The target was a bacterial VOC domain-containing protein. Its site consisted of a patch of β-strands and neighbouring loops, against which a 69-residue minibinder laid two helices. No experiments were used: all structures and binding effects are computational predictions.

Target sequence: MMLSYATIGSDDLEKSVPFFSALLETQGATKVFDHPRGGAMFGKDGKLLLGVLTPFDRATASAGNGAMLAFDMPSREAVDAFHAKAIELGGTCEGAPAERGPGFYMAYFRDLDGNKFCACRFG

Starting binder sequence: GAEEDRRNEESMYRQVEAYRQRIIDRSAAELKAAGGDEAARRAILESLAQSMRNYPELVRQATPIVLFH

Here is the predicted structure of the unmutated complex.
């Protein structure tokens, strides 16, 4: 696997860190350590996954146009639940869970800073 | 400076070690809850072993994240 971990920026870590903590815990990912500049690194099964951080240049965080991170889910039910949980936590729906091709089940949401994500299951 | 970097690295190291311990503790609790279910126990032990194999790389990645990100 060439990709290691991803980071996203937030202007309100007091809200975004709890958002991701609650969301990712549903899939067994938890905070590994706090970043000294602000934010946290999350991991699953002993591997780093996602950092929710203050932008390094300290400028306003922005969602990249066309950027998206996908979370691989263990089942279609997990796709539904992850998406529903993101919305419950204050995220925005960008596409309800649906089959989008043979064997491709996907749901889309944005976090509190507008970063885009997909929960997906192939199979 | 150097002193702040040392404190940040020490704090990170403690948190990463605590994370390792939480993985171990969670697995122990899962094993207790599984009782004599041999398939569940095998799956739990395999997951723990994989996490422990992953952990050294996590530690290597965490240090530069703290110091240079």
């Amino acid at each position: 696997m060439m990709l290691s971990y991803a980071t996203i920026g937030s202007d309100d870590l007091e809200k975004s860190v709890p958002f991701f903590s609650a969301l990712l815990e549903t899939q067994g990912a938890t905070k590994v350590f706090d970043h000294p500049r602000g934010g946290a690194m999350f991991g699953k099964d002993g591997k780093l996954l996602l950092g929710v951080l203050t932008p390094f240049d300290r400028a306003t965080a922005s969602a990249g146009n066309g950027a998206m991170l996908a979370f691989d889910m263990p089942s279609r039910e997990a796709v539904d639940a992850f998406h529903a949980k993101a919305i419950e936590l204050g995220g925005t729906c960008e596409g309800a869970p649906a089959e989008r091709g043979p064997g491709f089940y996907m749901a889309y949401f944005r976090d509190l800073d507008g970063n885009k994500f997909c929960a997906c299951r192939f199979g | 400076g150097a002193e702040e970097d040392r404190r940040n690295e020490e704090s990170m190291y403690r948190q990463v070690e605590a994370y390792r311990q939480r993985i171990i503790d969670r697995s122990a609790a899962e094993l207790k809850a599984a009782g004599g279910d041999e398939a569940a126990r095998r799956a739990i032990l395999e997951s723990l072993a994989q996490s422990m194999r992953n952990y050294p790389e996590l530690v290597r990645q965490a240090t530069p994240i703290v110091l240079f990100h």

Each variant was made from the template, meaning the best design up to that point. Mutated positions always belong to the binder.

Variant 1 carried V16I and S51A. V16 had rested on target F33, and S51 on target D45. The mutations left predicted affinity about unchanged, and the template stayed. Both new residues kept the same partners, suggesting tolerance for conservative changes here.

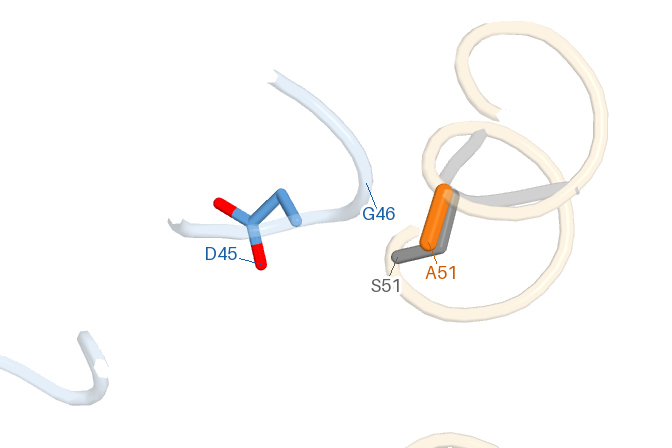
S51A beside target D45 and G46, with the old side chain in gray, the new one in orange and target residues in blue. These views use one predicted model apiece and draw its polar contacts as dashes; the discussion ignores those that don't recur across predictions.

Variant 2 combined N8H and F68R. N8 had lain against target P36, while F68 only grazed target F56. Modelled binding moved neither clearly up nor down, and neither mutation was kept. H8 still met P36, R68 brushed target R37, and binder H69 lost its hydrogen bond to target Y5 at no evident net cost.

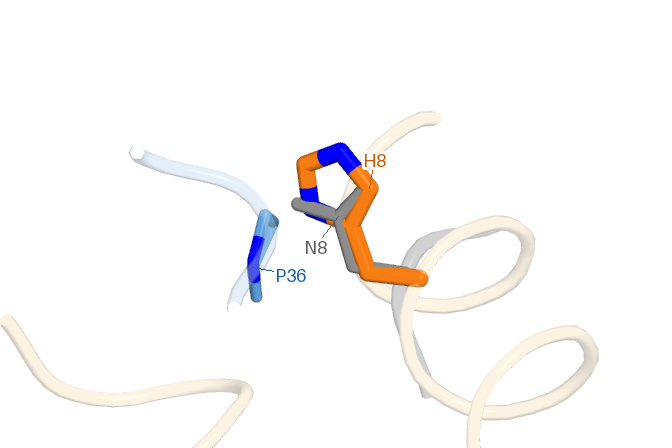
N8H beside target P36.

Variant 3 introduced Y19L and I65V. Y19 had contacted target V32 and G46 and hydrogen-bonded to the G46 backbone. I65 had sat among target Y5, F33 and M41, its backbone bonded to target H35. This binder was predicted to interact far more weakly than the template and was discarded. It could not be placed reliably on the target. Both side chains became smaller and leucine lacks a hydroxyl, so either mutation might have loosened an anchor.

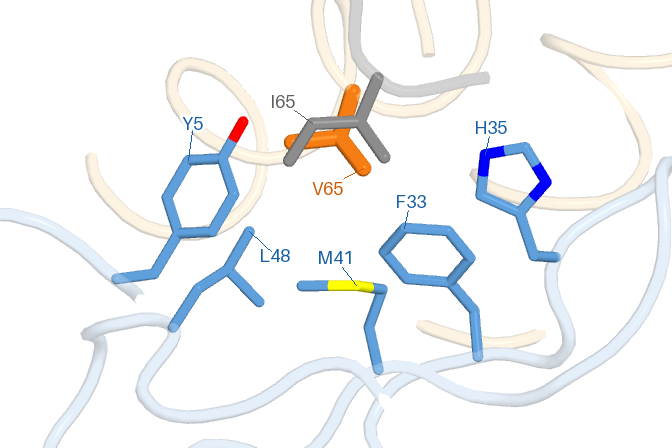
I65V with target Y5, F33, H35, M41 and L48.

Variant 4 paired V16I with L58M. V16 had touched target F33, and L58 had nestled among target V32, G46, K47 and L48. The pair lowered predicted affinity and was dropped. Both positions kept their partners, but despite gains elsewhere, binder Y19 lost its hold on target G46 and binder S51 left target D45. Since V16I appeared harmless in variant 1, the longer methionine probably disturbed the fit against this loop.

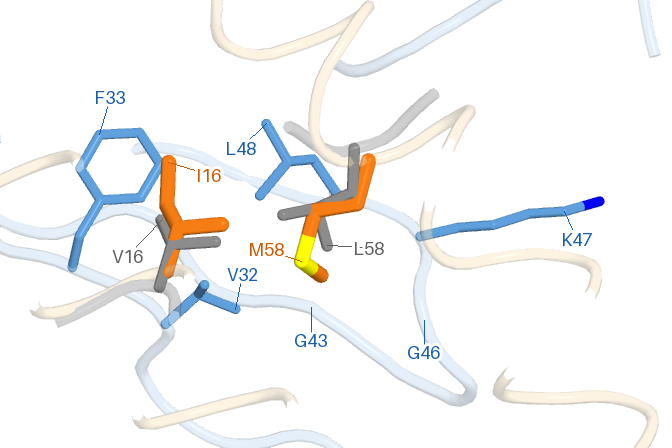
L58M and V16I with target V32, F33, G46, K47 and L48.

Variant 5 carried Q15W and R22W. Q15 had contacted target F33 and D34 and hydrogen-bonded to the D34 backbone, while R22 bonded to the backbone of target K31. Computed binding fell sharply, and the template stood. No dependable bound arrangement emerged. Bulky indoles may have been unable to reproduce these bonds along the strand, although neither mutation was tested alone.

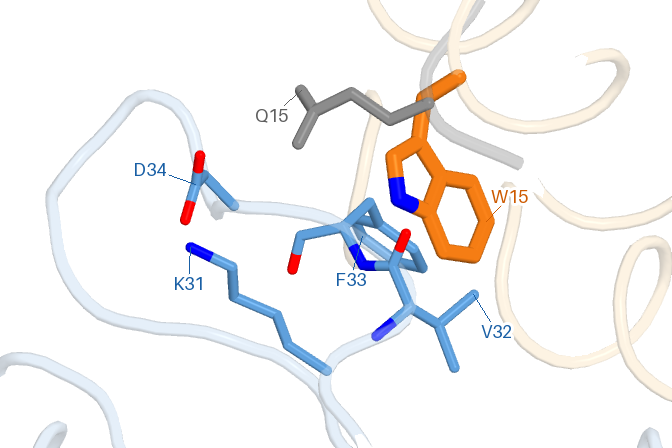
Q15W overlaid on the template's pose, with target K31, V32, F33 and D34.

Variant 6 introduced R26M and Y55S, at residues that had only skimmed target G28 and G46, respectively. The predicted interaction was weaker than the template's, and the pair was set aside. M26 had no stable partner, S55 still skimmed G46, and binder V16 left target F33. These small contact changes did not clearly explain the decline.

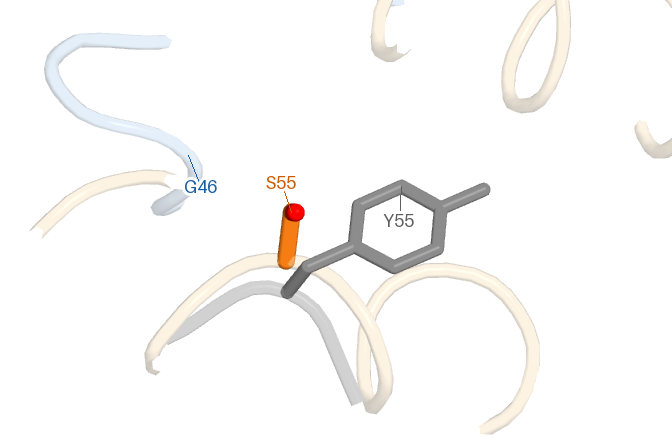
Y55S beside target G46.

Variant 7 combined Q61K and H69Q. Q61 had hydrogen-bonded to target S4 and touched target Y5 and L48. H69 had bonded to Y5 and, through its backbone, to target R37. The mutations raised predicted affinity, and this variant became the template. K61 kept S4 and L48 but left Y5, while Q69 preserved both bonds and also settled against Y5. A closer fit at the binder's tail may have helped, but the two contributions could not be separated.

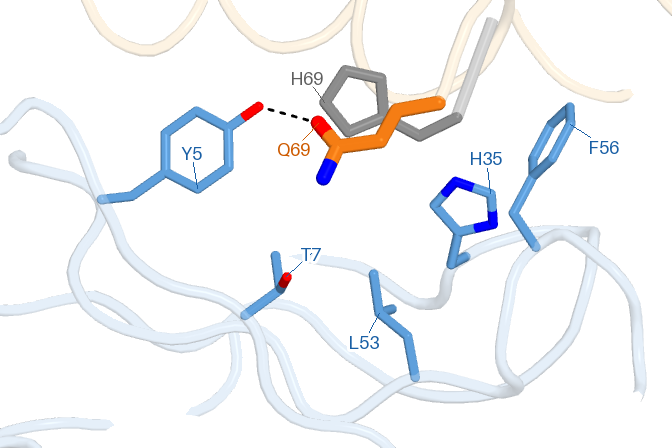
H69Q with target Y5, T7, H35, L53 and F56.

Variant 8 carried L58F and Q69T. L58 had occupied the niche formed by target V32 and G46 to L48, and Q69 had engaged target Y5 and R37. Modelled binding moved steeply downward, and both were rejected. The binder had no trustworthy placement. Phenylalanine may have crowded the niche, or threonine may have fallen short of Y5.

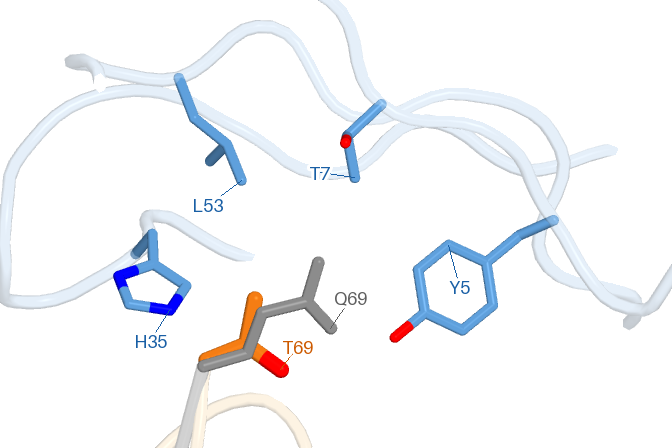
Q69T with target Y5, T7, H35 and L53.

Variant 9 paired Y19E with K61S. Y19 had held target V32 and G46, and K61 had engaged target S4 and L48. This binder was expected to interact more weakly than the template and was not retained. E19 kept V32 and hydrogen-bonded to target T30 but lost G46, while S61 lost S4 and scarcely reached L48. Binder R22 also lost its bond to target K31. The new contacts, including binder Y55 against G46, apparently did not offset these losses.

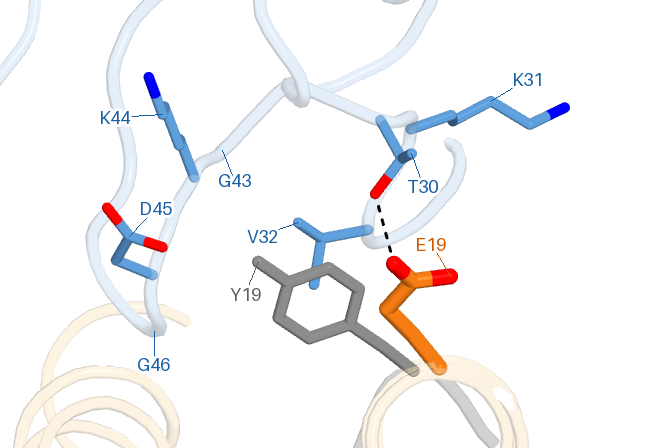
Y19E with target T30 to V32 and G43 to G46.

Variant 10 introduced R22I and L58D. R22 had bonded to the backbone of target K31, and L58 had filled the niche beside target V32 and L48. The mutations greatly lowered predicted affinity and were discarded. No reliable complex was obtained. Burying a carboxylate in place of leucine was probably costly, and an isoleucine side chain cannot donate arginine's hydrogen bond.

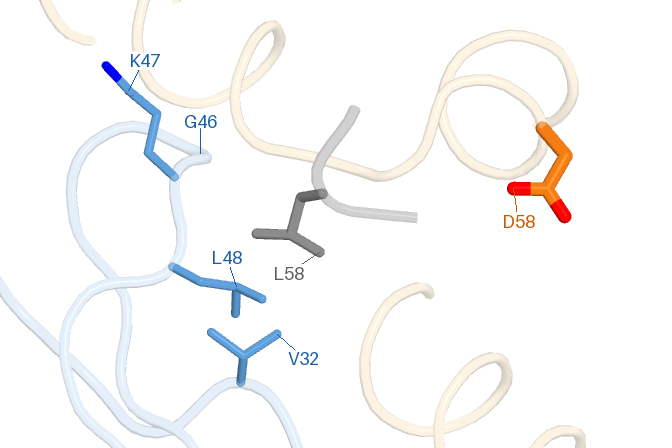
L58D overlaid on the template's pose, with target V32, G46, K47 and L48.

Variant 11 carried R26N and Y55L, where the old residues had lightly brushed target G28 and G46, respectively. Per the model, binding moved upward, and both mutations entered the template. L55 sat against G46 and N26 had no lasting partner, while binder V16 and K61 lost contact with target F33 and L48, respectively. Leucine may suit the glycine loop better than tyrosine or serine, although position 26 also differed in each comparison.

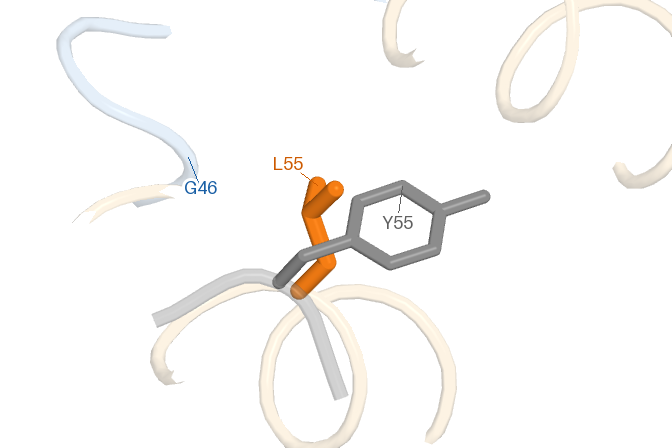
Y55L beside target G46.

Variant 12 combined S47R and P64N, at positions without persistent target contacts. The predicted interaction was stronger than the template's, and both were carried forward. R47 lay against target D45 and formed a salt bridge with it, whereas N64 stayed unengaged and binder L55 lost its packing against target G46. Pairing a positive charge with the acidic loop residue was the likeliest explanation, though an effect of removing the helical proline could not be excluded.

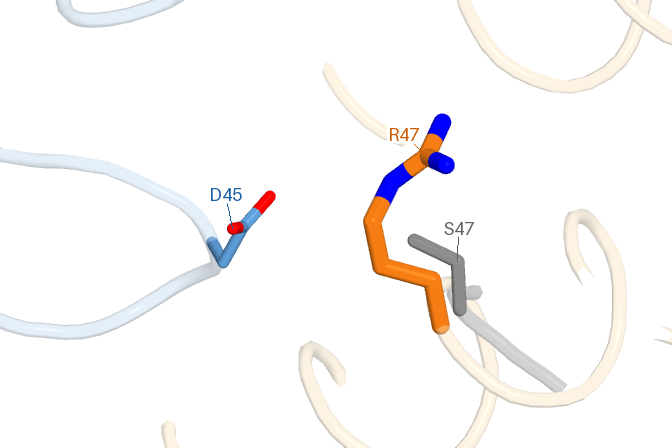
S47R beside target D45.

Variant 13 introduced I23H and L58Y. I23 had grazed target G46, and L58 had contacted target V32 and G46 to L48. The pair cut predicted affinity severely, leaving the template in place. The bound position was uncertain. As in variant 8, an aromatic ring at position 58 may have been too large, though H23 could also have contributed.

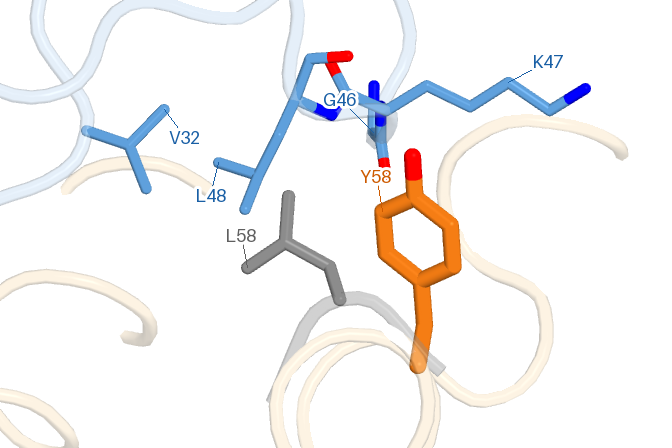
L58Y overlaid on the template's pose, with target V32, G46, K47 and L48.

Variant 14 paired Y19W with R60K. Y19 had covered target V32 and G46 and bonded to the G46 backbone, while R60 had no regular partner. Computed binding stayed roughly level, and neither was adopted. W19 hydrogen-bonded to target T30 instead and spread across target V32, G43, K44 and G46. K60 remained unengaged, and binder L58 lost V32. The larger ring's gains may have balanced what it displaced.

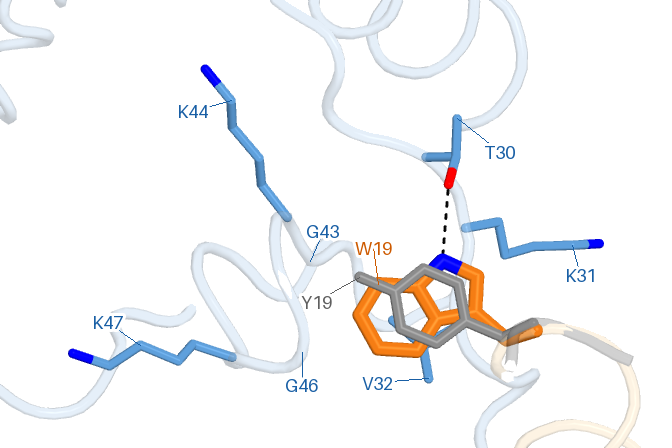
Y19W with target T30, V32, G43, K44 and G46.

Variant 15 carried L58R and I65Y. L58 had sat beside target V32 and L48, and I65 against target Y5, F33 and M41. The modelled interaction was far weaker than the template's, and the variant was rejected. The binder shifted, and neither new residue held the target. Binder K61 lost target S4, and binder A62 and V66 lost F33. Added charge and bulk probably disrupted these largely nonpolar contacts.

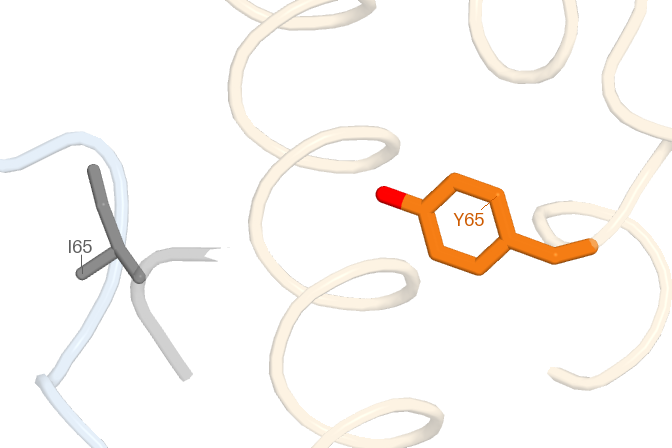
I65Y, with the template binder superimposed on the variant's pose.

Variant 16 combined Q15S and I23R. Q15 had touched target F33 and D34 and bonded to the D34 backbone, while I23 had skimmed target G46. The mutations lowered predicted affinity and were dropped. S15 kept only F33, R23 grazed target D45, and binder I65 lost target M41. Serine was probably too short to reach the strand's backbone, though R23 may have shared responsibility.

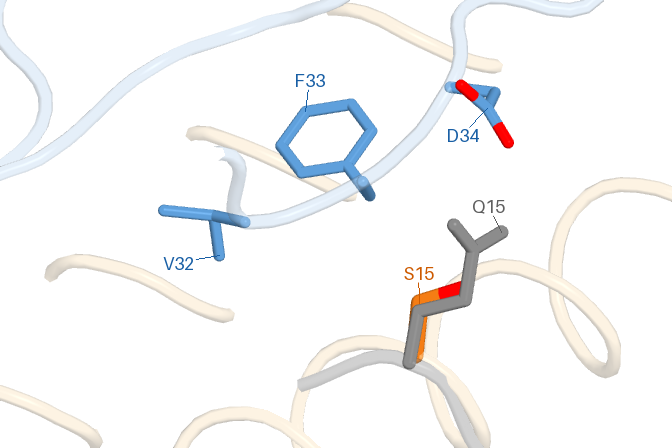
Q15S with target V32, F33 and D34.

The best design overall was variant 12, carrying R26N, S47R, Y55L, Q61K, P64N and H69Q. It was predicted to bind far better than the starting design, with a confidently modelled interface.

Final binder sequence: GAEEDRRNEESMYRQVEAYRQRIIDNSAAELKAAGGDEAARRAILERLAQSMRNLPELVRKATNIVLFQ

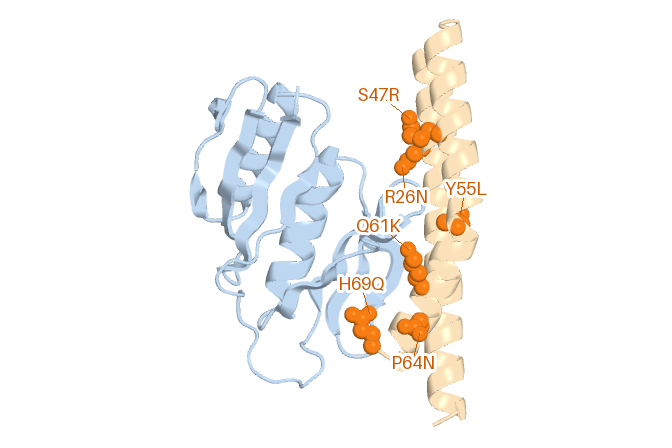
The final complex, with the target in pale blue, the binder in pale orange and side chains that differ from the start as orange spheres.

Against this target, the predictions favored a snug nonpolar centre: binder L58 between target V32 and the G46 to L48 segment, binder I65 against target Y5, F33 and M41, and binder M12, A62 and V66 around F33. They also favored an aromatic residue able to hydrogen-bond at binder position 19, and long polar side chains at 15 and 22 to reach the backbone of target D34 and K31. At the rim, the preferred binder had R47 opposite target D45, leucine at 55, K61 bonded to target S4, and glutamine at 69. Because mutations came in pairs, these individual preferences remain inferences. The predictions argued against replacing binder L58, especially with aromatic or charged residues, resizing I65, shortening residues 15 or 19, and putting bulky nonpolar groups where the binder hydrogen-bonded to the target's strand.